Designing a minibinder against an AMP-binding enzyme C-terminal domain-containing protein

The target is an AMP-binding enzyme C-terminal domain-containing protein from Ecdysozoa.

Target sequence: MILIVLFFFTGARRDADGYLWVTGRIDDMLNVSGHLMSTAEVESVLAGHTAVAEAAVVSKAHPVKGQCLYCFITPNDGVKFEKKLQDELKQRVRDKIGPFAQPDVVQHAPGLPKTRSGKIMRRILRKIAAGDRNIGDVSTLADESIVDLLFQLRPQV

Starting binder sequence: MKEIIKEIMKKDIVTFFAEDDDGEIWRGILILTRKGEKTFAKVYIYDEDGKNLNLLFILEFKYDEKTDEISIKLYDTNGNFVDEAILQ

Backbone model:
Amino acid sequence: MILIVLFFFTGARRDADGYLWVTGRIDDMLNVSGHLMSTAEVESVLAGHTAVAEAAVVSKAHPVKGQCLYCFITPNDGVKFEKKLQDELKQRVRDKIGPFAQPDVVQHAPGLPKTRSGKIMRRILRKIAAGDRNIGDVSTLADESIVDLLFQLRPQV
Amino acid sequence: MKEIIKEIMKKDIVTFFAEDDDGEIWRGILILTRKGEKTFAKVYIYDEDGKNLNLLFILEFKYDEKTDEISIKLYDTNGNFVDEAILQ
């Protein structure tokens, strides 16, 4: 994660009203217990596990840490999504990135909310992570039924 | 880019916006302080619902008048050095 600052300001511009606009994935950056983190880096680590077909990571507000990691995991065909796998994935992130990066939640995601072009809709994942059923505009969502399923699969703890 | 950073270094508070890959607009602020030849910017971002303001990281700017270069250092909020760059 080299030169985040340069990527953040590389395309910086002012609009007609004088407001500053910056480029870069602002939603990719979060502060966990004072450590600057990338959700894309955590996704890459999770996706490297042999049981994982797909991983998507979002931030969630945390009263102590500031922000924490909420992970959605699509396991490979035939893999059972059980506590052992959840613990393995949390440990993997801890081992590869650091103790501060250990995810708070690893949720089963038999499918992910995607646009018709196949792009993961992380805005909807953030709503699911927060437990907020007011998910806003779904006009670009290819399959609305996956959203209800993901809400049902939220861990109770 | 260098001129935008020079303008920012003269202010105390700067509002900024960013658009994510979903088309959502995020709002943030920079709160700037000065100590000697250095300008520090605390970079905050609002939660998507606008209710909470989160400090993400800290920037340190230093302008070298002899070279017309801006050095930028990035720190996490624990004060650890993370990265640096020079704009020429």
């Amino acid at each position: 994660m080299i030169l985040i600052v340069l990527f953040f300001f590389t395309g910086a511009r002012r609009d007609a009203d004088g407001y500053l606009w910056v480029t870069g994935r602002i939603d990719d950056m979060l502060n966990v217990s004072g450590h600057l983190m990338s959700t894309a880096e955590v996704e890459s680590v999770l996706a490297g596990h042999t049981a994982v077909a797909e991983a998507a990571v979002v931030s969630k507000a945390h009263p102590v840490k500031g922000q924490c990691l909420y992970c959605f995991i699509t396991p490979n065909d035939g893999v059972k999504f059980e506590k052992k796998l959840q613990d393995e994935l949390k440990q993997r992130v801890r081992d590869k990135i650091g103790p501060f990066a250990q995810p708070d939640v690893v949720q089963h995601a038999p499918g992910l909310p995607k646009t018709r072009s196949g792009k993961i809709m992380r805005r909807i994942l953030r709503k699911i992570a927060a437990g907020d059923r007011n998910i806003g505009d779904v006009s670009t969502l290819a399959d609305e039924s996956i959203v209800d399923l993901l809400f049902q699969l939220r861990p109770q703890v | 880019m260098k001129e935008i950073i020079k303008e920012i270094m003269k202010k105390d508070i700067v509002t900024f916006f960013a658009e994510d890959d979903d088309g959502e607009i995020w709002r943030g602020i920079l709160i700037l302080t000065r100590k000697g030849e250095k300008t520090f910017a605390k970079v905050y971002i609002y939660d998507e619902d606008g209710k909470n303001l989160n400090l993400l990281f800290i920037l340190e700017f230093k302008y070298d008048e002899k070279t017309d270069e801006i050095s930028i250092k990035l720190y996490d909020t624990n004060g650890n050095f993370v990265d640096e760059a020079i704009l020429q």

All structures and binding outcomes here are computed predictions, and none has been measured experimentally.

1. With p.Ile29Glu and p.Leu30Phe in the binder's second strand, predicted affinity is essentially unchanged. Neither Ile29 nor Glu29 steadily touches the target. Phe30 reaches target Phe9, which leucine did not, but this aromatic contact brings no net benefit. The starting design remains the current lead.

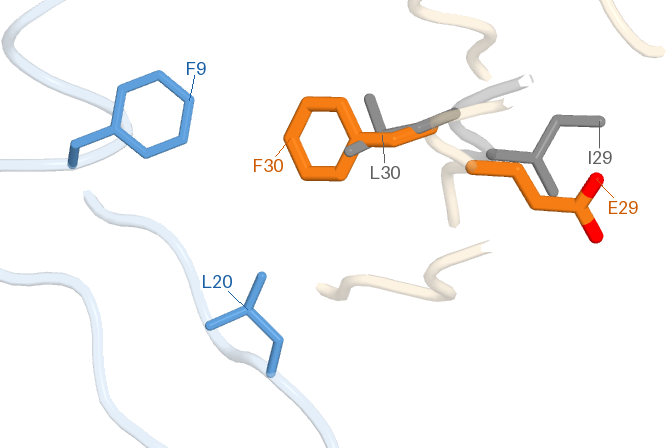
Binder edits p.Leu30Phe and p.Ile29Glu with target Phe9 and Leu20, showing old side chains in gray, new ones in orange and target residues in blue. Dashes in these pictures mark polar contacts in a single prediction; some don't hold up in repeat predictions, and the text doesn't count them.

2. The edits p.Asp20Tyr, p.Glu24Asp and p.Asn78Ser are predicted to impair binding severely. In the current lead, binder Asp20 and Glu24 form salt bridges with target Arg126 and Arg123 respectively, and binder Asn78 hydrogen-bonds to the backbone of target Ser33. The new design cannot be placed reliably, so the cause is unresolved, and it is dropped.

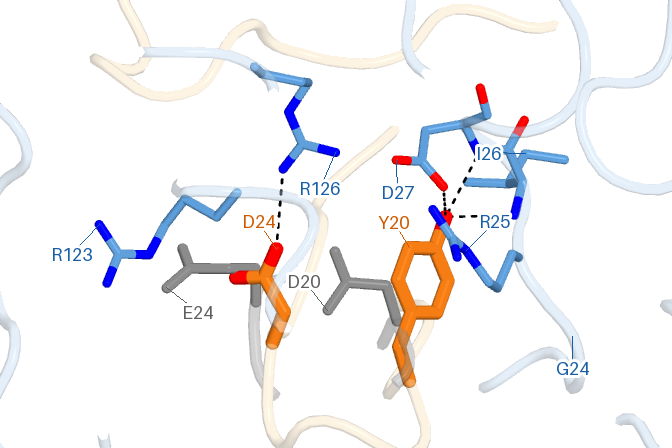
Edits p.Asp20Tyr and p.Glu24Asp with target Arg25, Asp27, Arg123 and Arg126.

3. After p.Met1Glu, p.Asp21Glu and p.Asp22Glu, predicted affinity falls sharply. Binder Met1 lay against target Phe9 and Thr10, whereas Glu1 only grazes Thr10. In the binder's loop, Glu21 loses aspartate's salt bridge to target Arg25, and Glu22 loses the hydrogen bonds to the backbone of target Arg122 and Arg123. Keeping the charge is apparently not enough to keep these loop contacts. The edits are discarded.

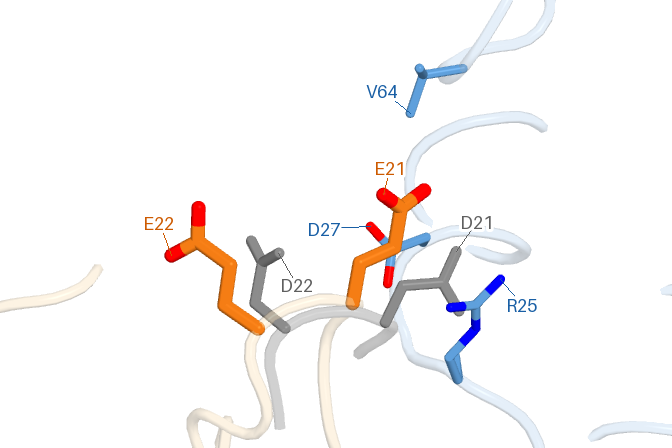
Edits p.Asp22Glu and p.Asp21Glu with target Arg25, Asp27 and Val64, the old binder overlaid on the new pose.

4. Combining p.Phe16Tyr, p.Asn54Tyr and p.Asp76Glu is predicted to improve binding. Binder Tyr16 keeps contact with target Leu20 and Val22 but leaves Phe8. Binder Tyr54 rests against target Gln67, which asparagine hardly reached. Binder Glu76 trades contact with target Gly34 for His35 and Leu36, hydrogen-bonding to the Leu36 backbone. Greater reach at 54 and 76 may explain the gain, though no edit is tested alone. This design becomes the current lead.

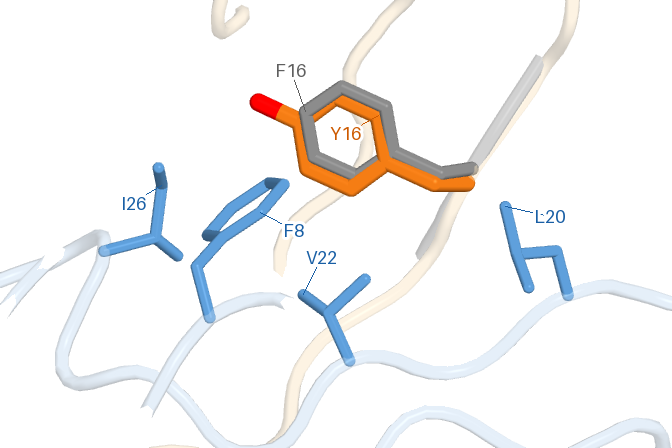
Edit p.Phe16Tyr with target Phe8, Leu20, Val22 and Ile26.

5. With p.Phe17Leu, p.Asp22Ile and p.Glu76Leu, predicted affinity falls steeply, and no dependable pose emerges. Binder Phe17 lay against target Tyr19 and Trp21 while its backbone paired with target Leu20 and Val22. Leucine lacks that ring and, at 76, cannot supply glutamate's side-chain hydrogen bond. Either loss could matter, while binder Asp22 had only slight contact in the current lead. None of the edits is kept.

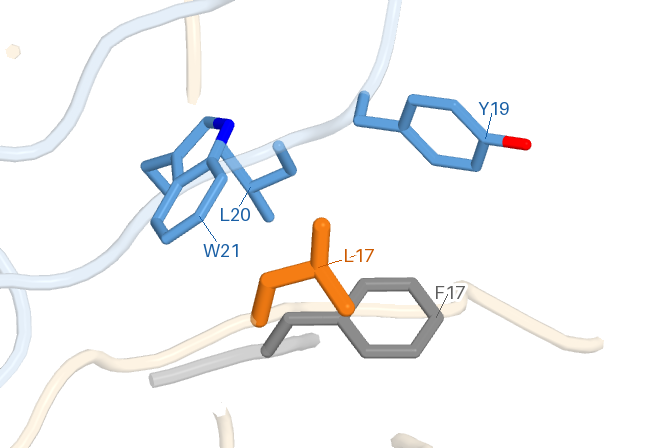
Edit p.Phe17Leu with target Tyr19, Leu20 and Trp21.

6. The pair p.Ala18Arg and p.Asp83Gly leaves predicted affinity about level. Where alanine made little contact, binder Arg18 forms a salt bridge with target Asp27, hydrogen-bonds to the Gly24 backbone and touches Ile26. Binder Gly83 gives up faint contact with target Ile2 and Leu3. The contacts do not explain the absence of a gain, and the current lead stands.

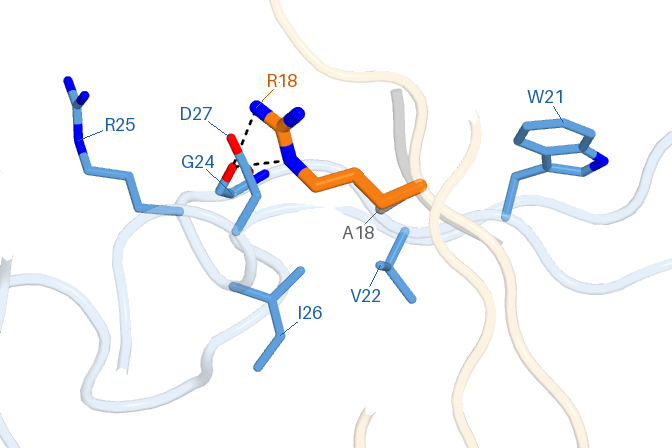
Edit p.Ala18Arg with target Gly24, Ile26 and Asp27.

7. Introducing p.Trp26Gln, p.Leu55Asn and p.Glu76Lys is predicted to impair binding greatly, leaving the pose uncertain. The edits remove a binder ring that lay against target Asp27 and Arg126, alter a residue whose backbone bonded to target Asn31, and reverse the charge beside target His35 and Leu36. Their effects cannot be separated, and all are set aside.

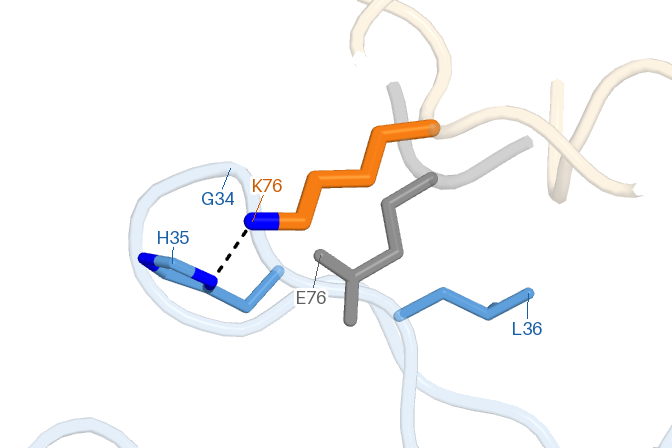
Edit p.Glu76Lys with target Gly34, His35 and Leu36.

8. Under p.Tyr16Ser and p.Phe61Lys, predicted affinity falls a long way. Binder Ser16 still touches target Leu20 but no longer Val22, and binder Lys61 loses phenylalanine's contact with target Phe9. Polar replacements probably cover this hydrophobic surface less well than the rings did. The current lead is retained.

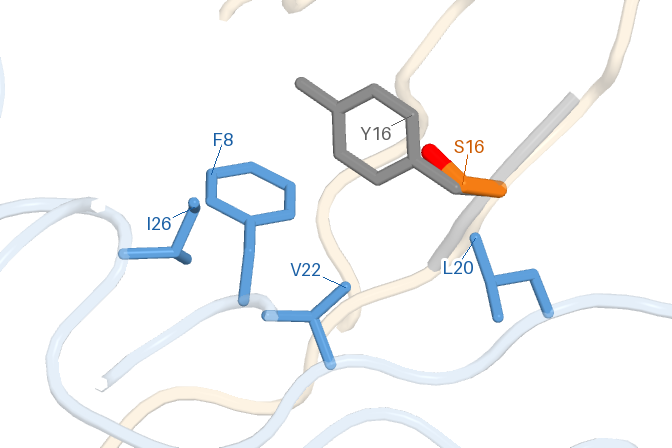
Edit p.Tyr16Ser with target Phe8, Leu20, Val22 and Ile26.

9. The edits p.Ile5Met, p.Ile8Phe and p.Trp26Tyr make little difference to predicted affinity. In the binder's helix, Met5 preserves contact with target Phe9, and Phe8 now meets it more fully. Binder Tyr26 stays against target Asp27 and hydrogen-bonds to Arg126, suggesting that another ring can stand in for tryptophan. The edits are not carried forward.

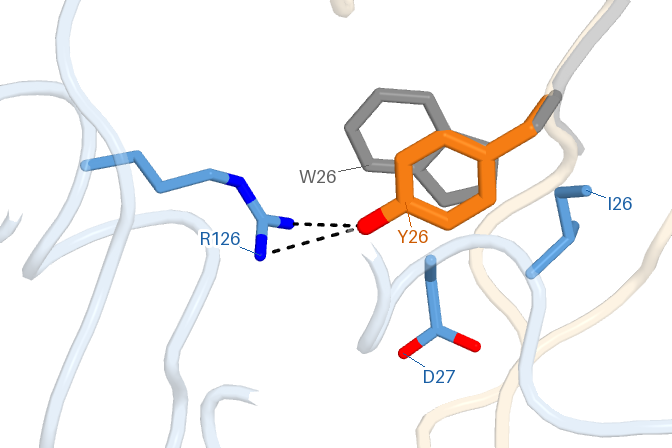
Edit p.Trp26Tyr with target Ile26, Asp27 and Arg126.

10. With p.Ile72Asp, p.Thr77Leu and p.Asn78Ser, predicted affinity falls heavily, and the complex cannot be modelled with confidence. Binder Ile72 touched target Val5, a nonpolar partner ill suited to aspartate. Binder Thr77 hydrogen-bonded to target Asn31, which a leucine side chain cannot do, and binder Asn78 bonded to the backbone of target Gly34. Any of these edits may contribute, and none is adopted.

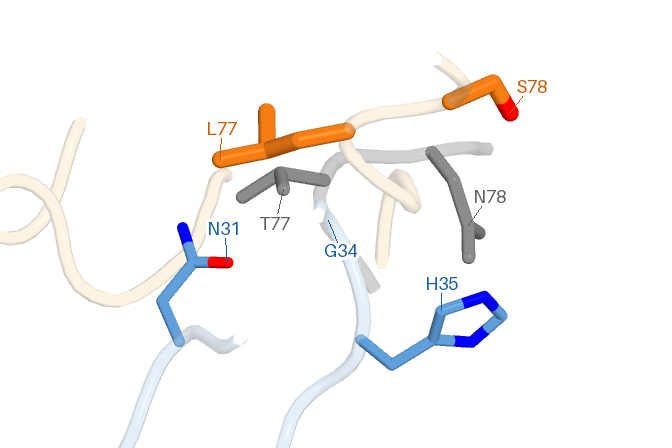
Edits p.Thr77Leu and p.Asn78Ser with target Asn31, Gly34 and His35.

11. Predicted affinity after p.Met1Leu, p.Asp49Ala and p.Val82Leu holds roughly steady. Binder Leu1 keeps contact with target Phe9 but not Thr10, and binder Leu82 reaches target Leu36. Binder Ala49 sheds both a salt bridge with target Lys127 and a like-charge approach to Asp132, changes that may cancel. The current lead stays.

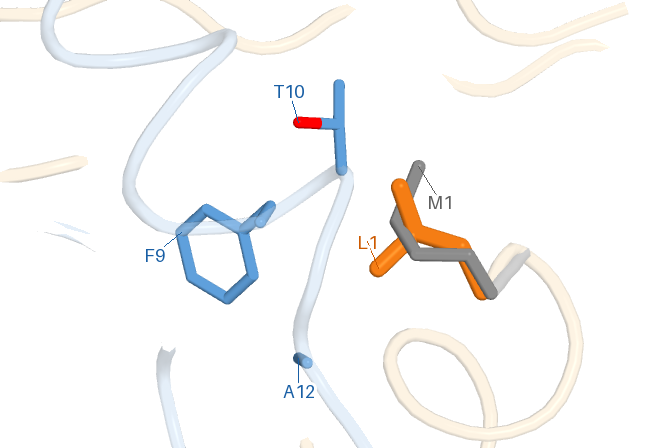
Edit p.Met1Leu with target Phe9, Thr10 and Ala12.

12. With p.Asp20Asn and p.Glu48Gln, predicted affinity rises. Binder Asp20 sat close to the equally negative target Asp27, whereas neutral Asn20 hydrogen-bonds to it. Binder Gln48 gives up a salt bridge with target Arg126, but binder Glu24 moves from Arg123 to pair with Arg126, coming near Asp27 as it does. Relief of repulsion at 20 is a plausible cause, although the edits are not separated. Both enter the current lead.

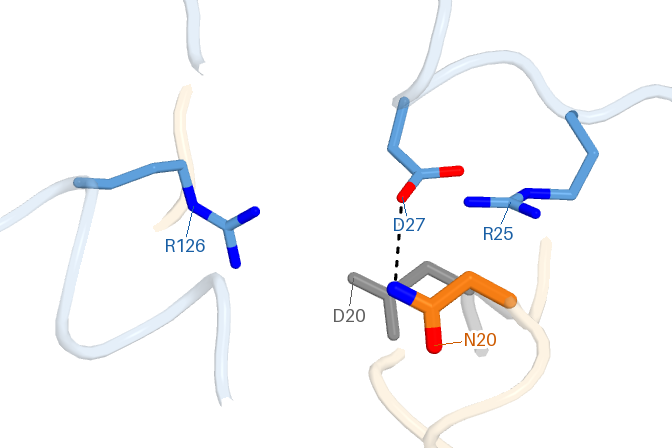
Edit p.Asp20Asn with target Arg25, Asp27 and Arg126.

13. Together, p.Glu76Asp and p.Asp83Glu are predicted to impair binding substantially. Binder Asp76 retreats to target Gly34, losing contact with His35 and the hydrogen bond to the Leu36 backbone. Binder Glu83 preserves the bonds that Asp83 now makes to the backbone of target Ile4 and Val5. The contacts therefore point toward the shortening at 76, without proving it responsible. The design is dropped.

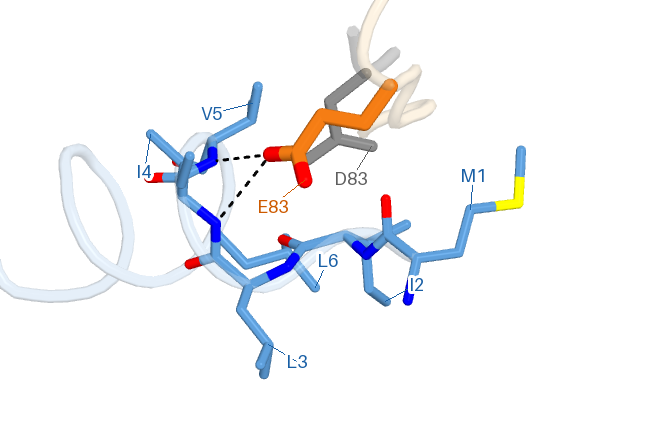
Edit p.Asp83Glu with target Met1 through Leu6.

14. After p.Ile5Arg, p.Leu55Asn and p.Leu59Val, predicted affinity falls markedly. Binder Arg5 still touches target Phe9 and adds a hydrogen bond to its backbone, but the shorter binder Val59 no longer reaches Phe9. Binder Asn55 loses the backbone hydrogen bond to target Asn31. These losses seem to outweigh the new bond, and the current lead is unchanged.

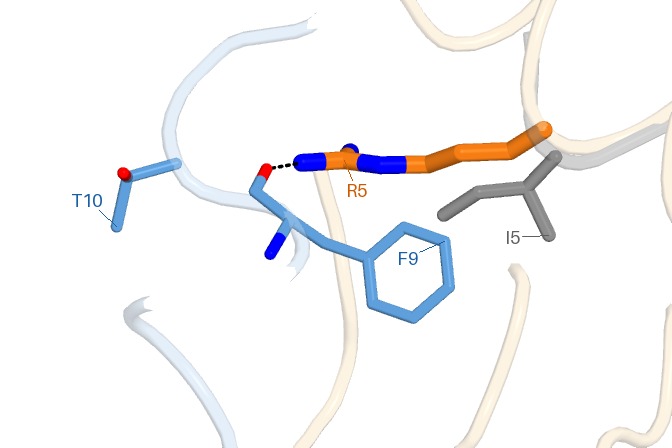
Edit p.Ile5Arg with target Phe9 and Thr10, the old binder overlaid on the new pose.

15. The combination of p.Glu76Leu and p.Asp83Ile is predicted to impair binding considerably. Binder Leu76 touches target Leu36, and binder Ile83 touches target Ile2, but the hydrogen bonds both acids made to the target backbone are gone. Nonpolar contact appears a poor substitute for carboxylates that can accept bonds from backbone amides. Neither edit is kept.

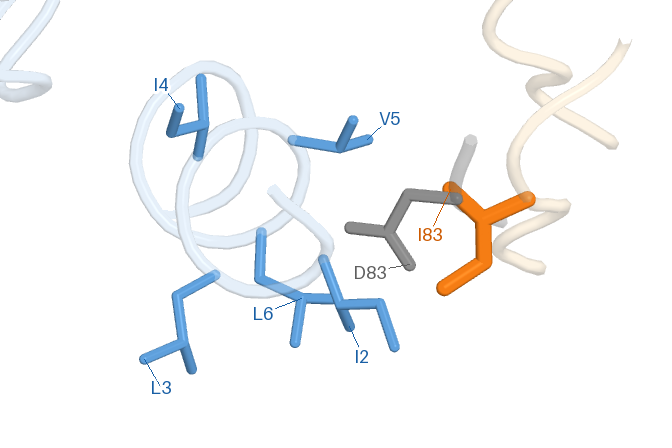
Edit p.Asp83Ile with target Ile2 through Leu6.

16. With p.Leu56Thr and p.Asp83Phe, predicted affinity falls sharply. Binder Leu56 nestled against target Ile26, Met29 and Leu30, whereas the smaller, more polar Thr56 makes no steady contact. Binder Phe83 touches target Ile2 and Val5 but cannot reproduce aspartate's hydrogen bonds. Either loss may be responsible, and both edits are discarded.

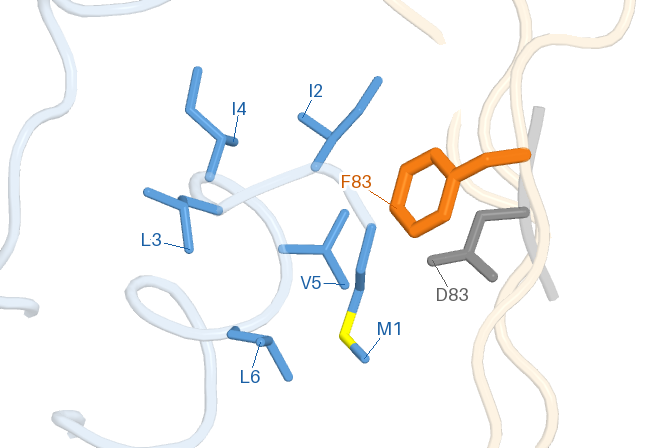
Edit p.Asp83Phe with target Met1 through Leu6.

The best overall is design 12, carrying p.Phe16Tyr, p.Asp20Asn, p.Glu48Gln, p.Asn54Tyr and p.Asp76Glu. Its interface is modelled confidently, and its predicted affinity is far above that of the starting design.

Final binder sequence: MKEIIKEIMKKDIVTYFAENDDGEIWRGILILTRKGEKTFAKVYIYDQDGKNLYLLFILEFKYDEKTDEISIKLYETNGNFVDEAILQ

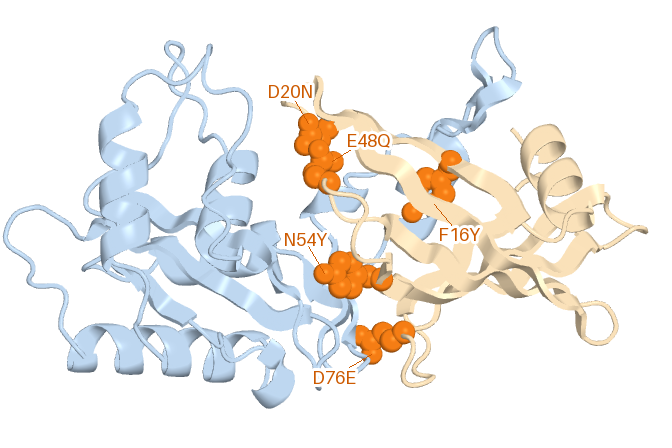
The final complex, with the target pale blue, the binder pale orange and side chains that differ from the start as orange spheres.

What the predictions favor against this target, judging from edits made in groups, is hydrophobic coverage with well-placed hydrogen bonds. Binder positions 16 and 17 suit aromatic residues against the target strand from Tyr19 to Val22, as do 26 beside target Arg126 and 54 beside target Gln67. Sizeable nonpolar side chains suit binder positions 1, 5, 59, 61 and 72 around target Phe9, and 56 against target Ile26, Met29 and Leu30.

Among polar contacts, the predictions favor a neutral hydrogen-bond donor at binder 20 facing target Asp27, aspartate at 21 by target Arg25, and glutamate at 76 reaching the target Leu36 backbone. Binder Thr77 and Asn78 are best kept beside target Asn31 and Gly34. Binder Asp83 suits the backbone of target Ile4 and Val5, although glycine is tolerated in a design where that contact is faint. The predictions argue against shrinking the hydrophobic contact residues or making them polar, shortening Glu76, and replacing the backbone-binding acids with bulky nonpolar side chains.